The binder covers a mostly helical surface on a hemerythrin domain-containing protein from a Candidatus Bathyarchaeota archaeon, where leucines lie among charged and small polar side chains. It is a nanobody of 126 residues. All structures and binding effects described here are computed, and none is measured.

Target sequence: MKVINLTKIDPISQFRSEHVKIRDALLDLIDAINKRDAPKALEILSQLNVIVGPHFRWEEESLYPVMERFFGRQYLEYLLSAHDRIVRRAKDLLEILSVKEIKPEQAETLSSIVRNEIIPHTIECDGISLFAEKLSEEEMEKLRNDLERTHKEGVPLLEWAEKIKDEERIRRGLKARALT

Starting nanobody: QVQLQESGGGLVAAGGSLRLSCAASGNISSFMAVGWYRQAPGKERELVASIIVYGKTNYADSVKGRFTISRDNAKNTVYLAMASLKPEDTAVYYCAAAKRYKGLSGDYKEEEYDYWGQGTQVTVSS

The two are predicted to dock like this:
Amino acid sequence: MKVINLTKIDPISQFRSEHVKIRDALLDLIDAINKRDAPKALEILSQLNVIVGPHFRWEEESLYPVMERFFGRQYLEYLLSAHDRIVRRAKDLLEILSVKEIKPEQAETLSSIVRNEIIPHTIECDGISLFAEKLSEEEMEKLRNDLERTHKEGVPLLEWAEKIKDEERIRRGLKARALT
Amino acid sequence: QVQLQESGGGLVAAGGSLRLSCAASGNISSFMAVGWYRQAPGKERELVASIIVYGKTNYADSVKGRFTISRDNAKNTVYLAMASLKPEDTAVYYCAAAKRYKGLSGDYKEEEYDYWGQGTQVTVSS
């Protein structure tokens, strides 16, 4: 067990604590949806938009690249595509929850999406941190600095997803160079 | 109950700059759109700029290239940076917010904004 400097932010501990907050919010979202309380469900989804944005950005820009040597590019590209699917589902939830009435069949569909499609990714992504003790001090410092930057900037999920589309050319260029 | 408060208005010479602020008492992340409207004396209120939950911005043709809308979720504030101001920009400027999601288009009509501020006067002298 490594001795952690308690005066510095531990990026892995913060990452795991964010998953706890996201999990609890997703469970509350399911409960609000099952009660067909659209205003409450929309409030929770709006809070998730703010929390998950910096969380996804940090994973995409910092954690996944650092972890590539353990998991390989193909698996991390799978995790990135899961982020795209989650964004699409967040938009679906927003569209339906924006009306004043949730019908019983909509509540079943929406809660199933959260339970079966969104929550499992949180578990899968949290598990990547099992490799944290294999990281160098330089890799951990990179994770810490990037976490501070992404969370200070605080770009919400839906806005971040649109920014990524605008920057896709740059990412494709980096992937092309890596393949050569 | 959400309350919106504008600030940053005032008197400025033509060619000058101002930055308006719209602060919300509630969580600004809960809005699907925030817009700036203006109303000059004797005229109908008109959209100046808007920003939606995706971050996409829209501008009236009369202000494109001169005005910039932005949102700072950490400060719970939306800004309107106004540059190259003209006497015809003289108006009361209102912040408005909508909670209803309308998809990717973000084309909100004035009546779809649920919350309105009190307004702040901008006067541009020649």

At the outset, the binder's CDR1 rests M32 on target L94, while CDR2 and CDR3 cover the patch around target L94 and L158. Framework R71 forms a salt bridge with target E159. Each step changes the template, the best binder so far, and the residues a binder position touches always belong to the target.

The first step is Y101F/L104P, in CDR3. Y101 lies against L94 and E95 and makes a backbone hydrogen bond to S98, while L104 grazes K91 and E162. The variant's predicted affinity increases greatly, and it becomes the template. F101 packs against K91, L94 and E95, and P104 against E162, although the hydrogen bond and binder M32's contact are lost. Phenylalanine may suit this partly nonpolar patch and proline may stiffen the loop, but their contributions cannot be separated.

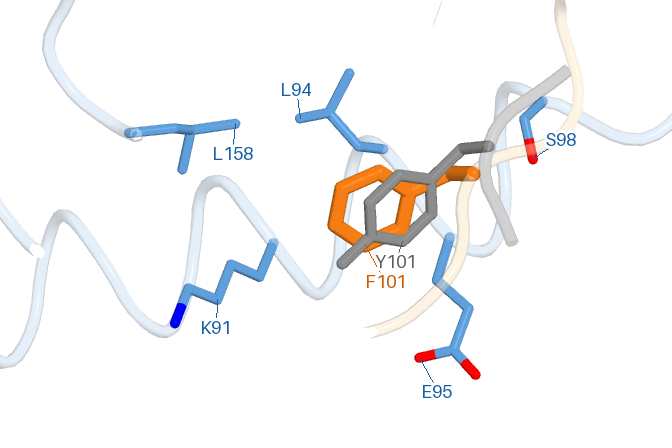
Y101F beside target K91, L94, E95 and S98, with the old side chain gray, the new one orange and target residues blue. Dashes in these pictures mark polar contacts in a single prediction; the description keeps to bonds found in a majority of the models.

F101S next replaces the ring lying on K91, L94 and E95. Given this change, the variant is expected to fall far short of the template. It has no reliable pose, which suggests that serine is too small and polar to cover the surface around target L94.

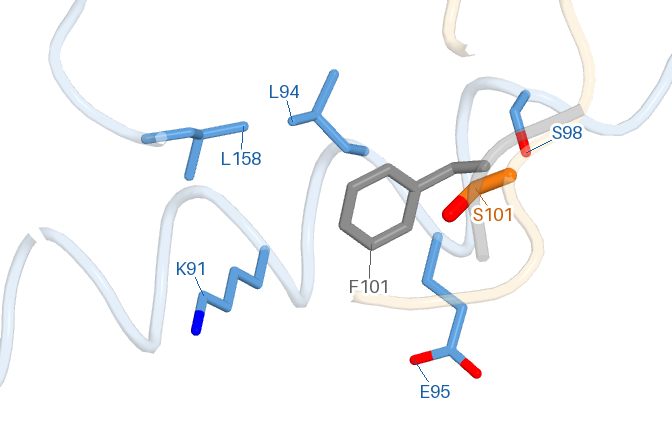
F101S, overlaid on the template's pose, near target K91, L94 and E95.

In CDR1, S29R lengthens a serine that only brushes S46 and V50. This makes predicted binding much weaker. R29 gains just a backbone hydrogen bond to S46, perhaps too little to pay for confining a long, charged side chain.

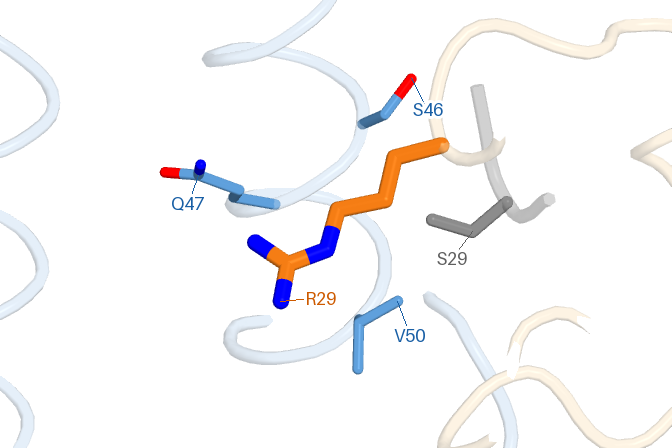
S29R beside target S46, Q47 and V50.

V53I/G55R/R100S alters a valine resting on L158, a glycine skimming E159 and an arginine skimming S98. The model says the combination greatly weakens the interface. No dependable placement emerges. Crowding in CDR2 is plausible, though any of the three changes could be responsible.

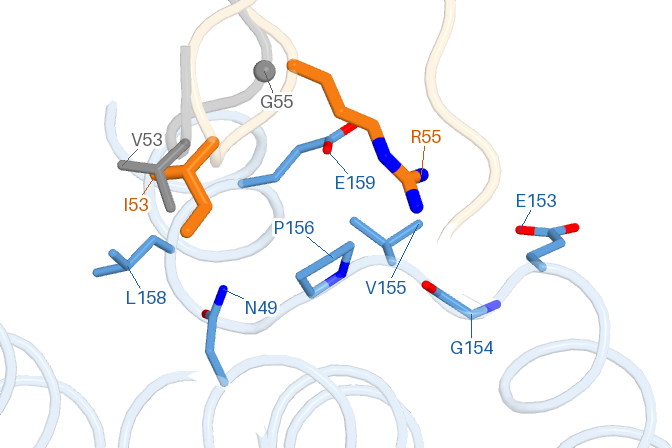
V53I and G55R, overlaid on the template's pose, near target L158 and E159.

V53F/Y54L/P104L replaces three packing residues: V53 on L158, Y54 on K91, L158 and E162, and P104 on E162. Computed affinity decreases sharply. The variant has no settled pose, possibly because leucine cannot span what the tyrosine ring covers, or because phenylalanine overfills position 53.

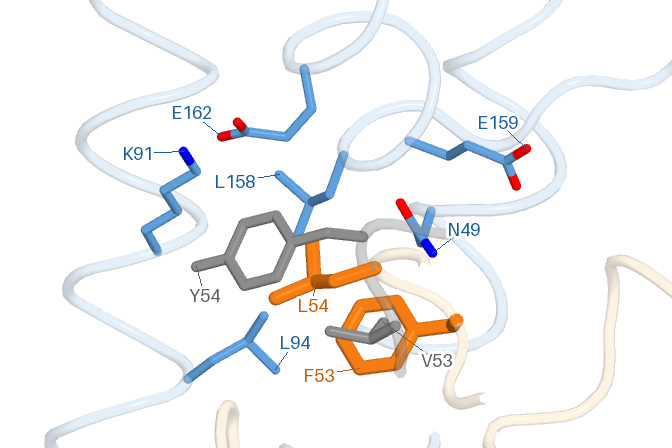
V53F and Y54L among target K91, L158 and E162.

K99E reverses the charge of a CDR3 residue in glancing contact with S98. With it, the binder is expected to bind far less well than the template. Its position becomes uncertain. So slight a contact does not explain this, although an added acid might disturb the loop or be repelled by the target's glutamates.

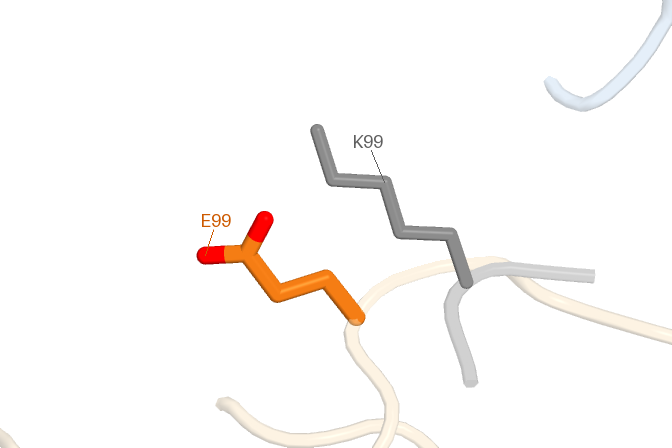
K99E, with no target residue close enough to draw.

S29R/S30L changes two serines at the fringe, both lightly touching S46 and the first also V50. The pair makes modelled binding much weaker. In a shifted pose, R29 lies on V50 and P156 and hydrogen-bonds to the G154 backbone, while L30 meets S46, Q47 and V50. Binder N73 bonds to the backbones of E153 and G154, and F101 leaves K91. These contacts, mostly gains, do not account for the result.

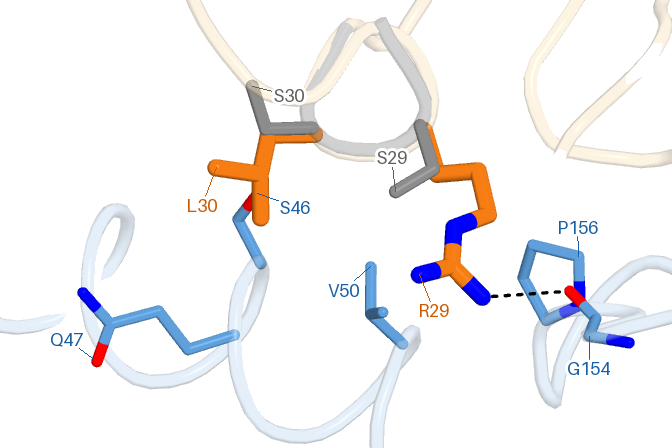
S29R/S30L near target S46, V50 and P156, with the old binder overlaid on the new pose.

S29Q/V53L enlarges both the serine near S46 and V50 and the valine on L158. According to the model, the interface weakens severely. No pose is trustworthy, and one possibility is that the space beside target L158 suits compact valine better than leucine.

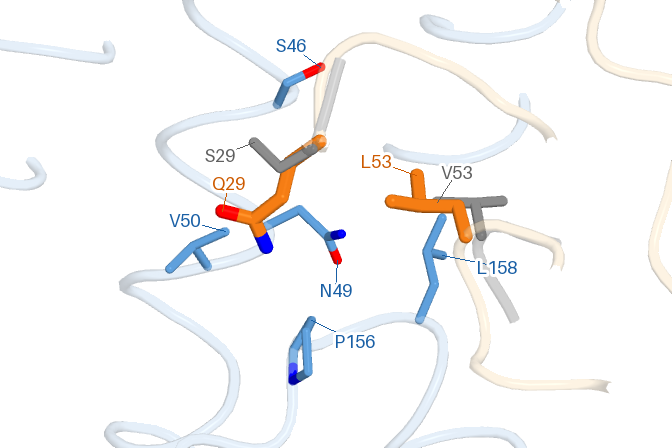
S29Q/V53L, overlaid on the template's pose, near target S46, V50 and L158.

S29R/S30L/E112D returns to the serines bordering S46 and V50 and also shortens a CDR3 glutamate that has no lasting target contact. Predicted affinity increases, and all three changes enter the template. The pose shifts, again placing R29 on V50, P156 and the G154 backbone, and L30 on S46, Q47 and V50. As before, binder N73 gains its two hydrogen bonds and F101 leaves K91, but now M32 also regains L94. Only E112D separates this variant from S29R/S30L, so it appears to matter in this setting, perhaps indirectly through the shape of CDR3.

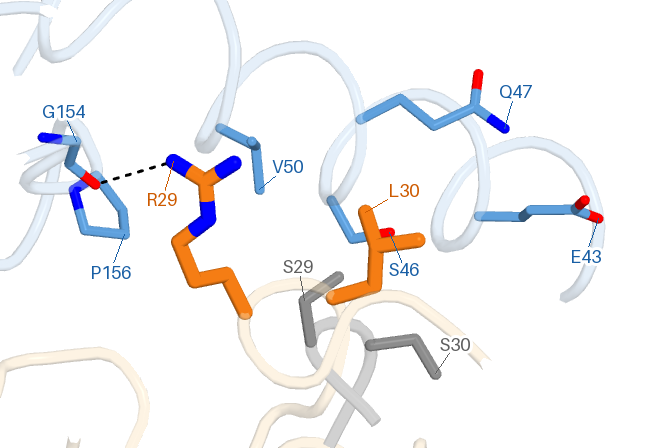
S29R and S30L beside target S46, Q47, V50, G154 and P156.

R29D/L30N/G55K replaces the arginine on V50, G154 and P156, the leucine on S46, Q47 and V50, and the glycine near E159. Given these changes, the variant is expected to trail the template by a wide margin. It cannot be placed with confidence. Short polar residues probably give up the CDR1 packing, and the lysine may add a penalty of its own.

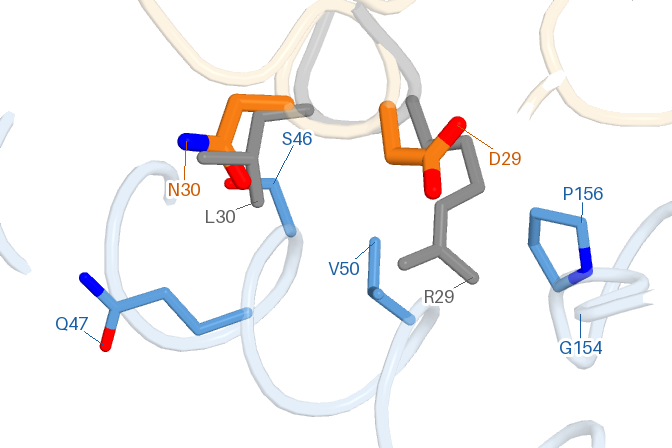
R29D and L30N, overlaid on the template's pose, near target Q47, V50 and P156.

K102V exchanges a CDR3 lysine that makes no persistent contact with the target. It makes predicted binding stronger and is carried forward. V102 has no persistent contact either, so the interface offers no explanation, though a β-branched residue might steady the loop next to binder F101.

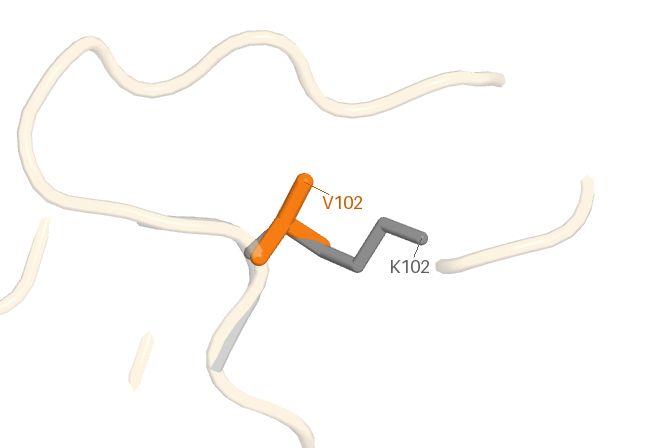
K102V, with no target residue within drawing distance.

R29F/L30F puts rings in place of the arginine on V50, G154 and P156 and the leucine on S46, Q47 and V50. The model indicates a much weaker interface. F29 keeps only P156, and F30 keeps Q47 and V50. Elsewhere in the binder, Y54 trades E162 for L94, and N73 packs against G154 but loses its bond to E153. A phenylalanine side chain cannot donate a hydrogen bond, so the likely cost is a looser hold on the target loop.

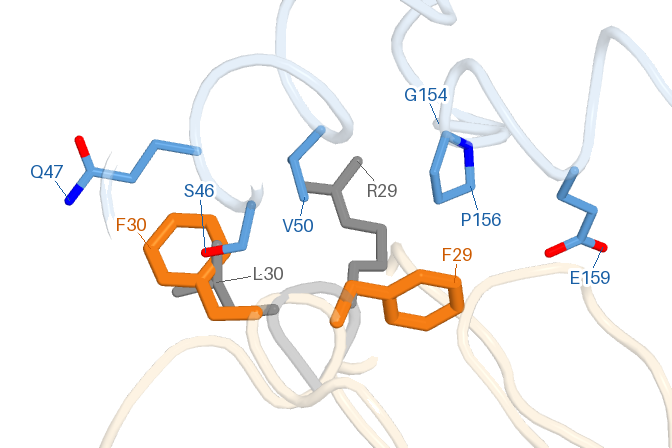
R29F/L30F beside target Q47, V50, G154 and P156.

R29F/V53L/P104H changes the same arginine along with V53, now only brushing N49, L94, L158 and E159, and P104, now just reaching E95. Modelled affinity drops steeply. L53 packs against L158 and H104 against K91, but F29 holds only P156. Binder M32 loses L94, N73 loses its bond to E153, and L30 swaps packing on S46 for a backbone hydrogen bond. The new packing apparently cannot offset these losses.

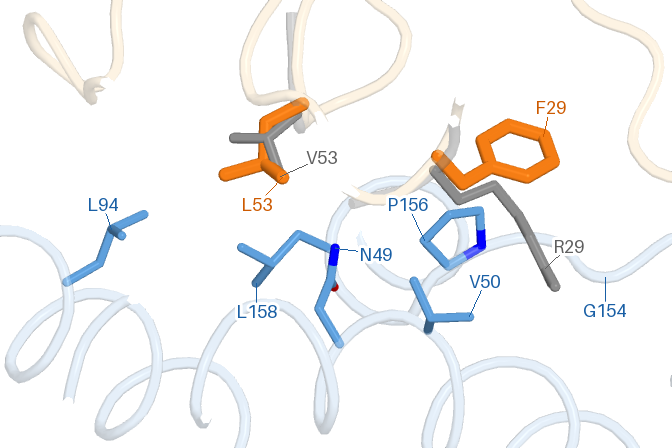
R29F and V53L near target V50, P156 and L158.

G55K alone adds a positive side chain where glycine skims E159. The variant is expected to fall far below the template in binding. Despite the prospect of a salt bridge, no clear pose results. This CDR2 position may need glycine's backbone freedom or lack room for a side chain.

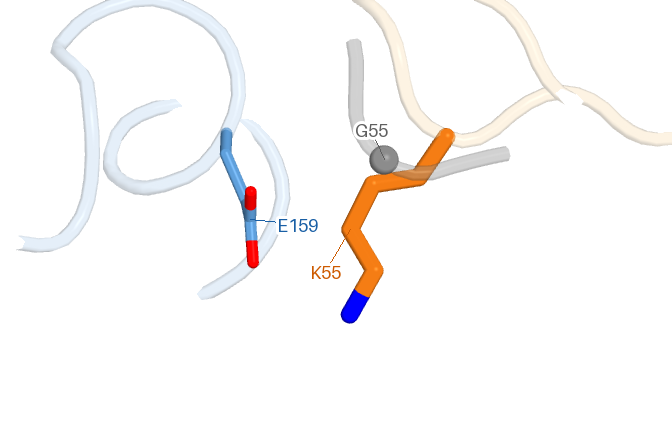
G55K beside target E159.

L30T/V53M/G55L alters the leucine on S46, Q47 and V50 and the two CDR2 residues loosely touching the area around L158 and E159. Together they make computed binding much weaker. The pose is unresolved. Threonine probably covers less surface, and a setback with uncharged L55 is consistent with a problem of size at that position.

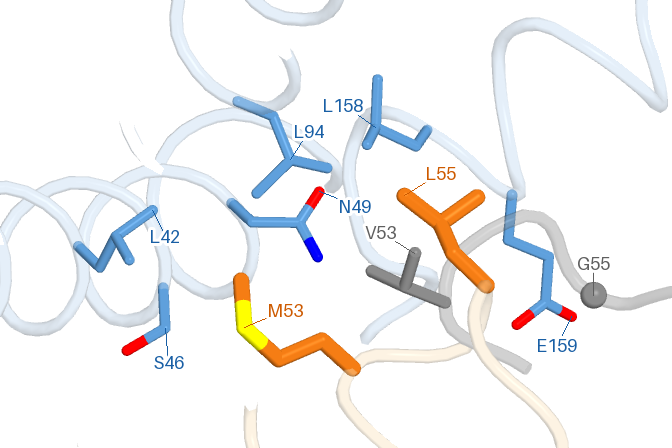
V53M and G55L near target N49, L158 and E159.

L30P replaces only the leucine that sits on S46, Q47 and V50. The model says it weakens the interface greatly. No reliable arrangement is found, probably because proline both shortens the side chain's reach and constrains the CDR1 backbone.

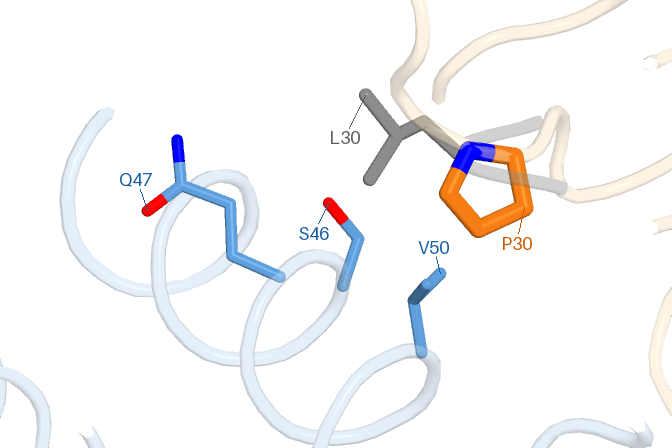
L30P, overlaid on the template's pose, beside target S46, Q47 and V50.

R29H/Y54R changes the arginine on V50, G154 and P156 and the tyrosine on K91, L158 and E162. Predicted affinity decreases. The binder adopts a different pose, in which H29 makes a backbone hydrogen bond to R23, and R54 rests on L27 and forms a salt bridge with D28. The move suggests that the original site depends on one or both of the replaced side chains.

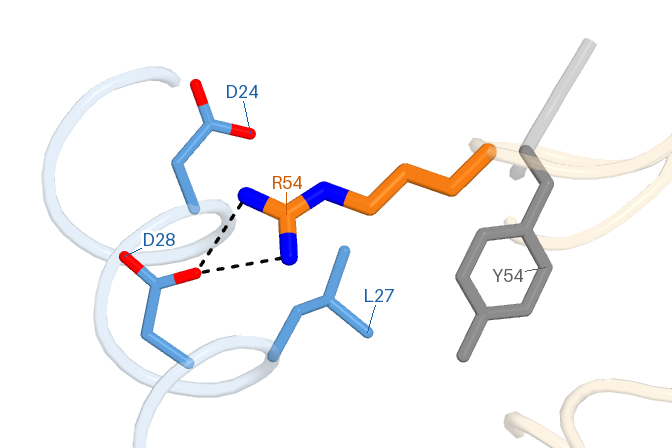
Y54R near target D24, L27 and D28, with the old binder overlaid on the new pose.

The best design overall is the template reached with K102V, which carries S29R/S30L/Y101F/K102V/L104P/E112D. It is predicted to bind far better than the starting nanobody, and its interface is modelled with confidence.

Final nanobody: QVQLQESGGGLVAAGGSLRLSCAASGNIRLFMAVGWYRQAPGKERELVASIIVYGKTNYADSVKGRFTISRDNAKNTVYLAMASLKPEDTAVYYCAAAKRFVGPSGDYKEEDYDYWGQGTQVTVSS

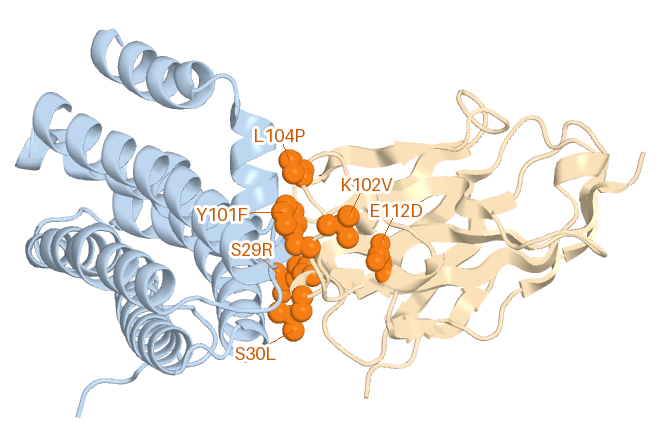
The final complex, with the target pale blue, the binder pale orange and side chains that differ from the start as orange spheres.

Against this target, the predictions favor two aromatic residues on the binder: F101 over L94, E95 and S98, and Y54 over K91, L158 and E162. M32 adds nonpolar packing on L94, while the framework supplies R71's salt bridge to E159 and N73's hydrogen bonds to the E153 and G154 backbone. In CDR1 they favor an arginine at 29, able both to pack and to bond to the target loop, and a leucine at 30 against V50, although this pair helps only in the company of E112D. Valine at 102 is also preferred, so CDR3 positions away from the interface deserve attention.

The predictions argue against a small polar residue at binder position 101, an acid at 99, proline at 30 and a long side chain in place of G55. They also disfavor every variant that enlarges V53 or replaces Y54 or R29, though those changes are seen only in combination with others.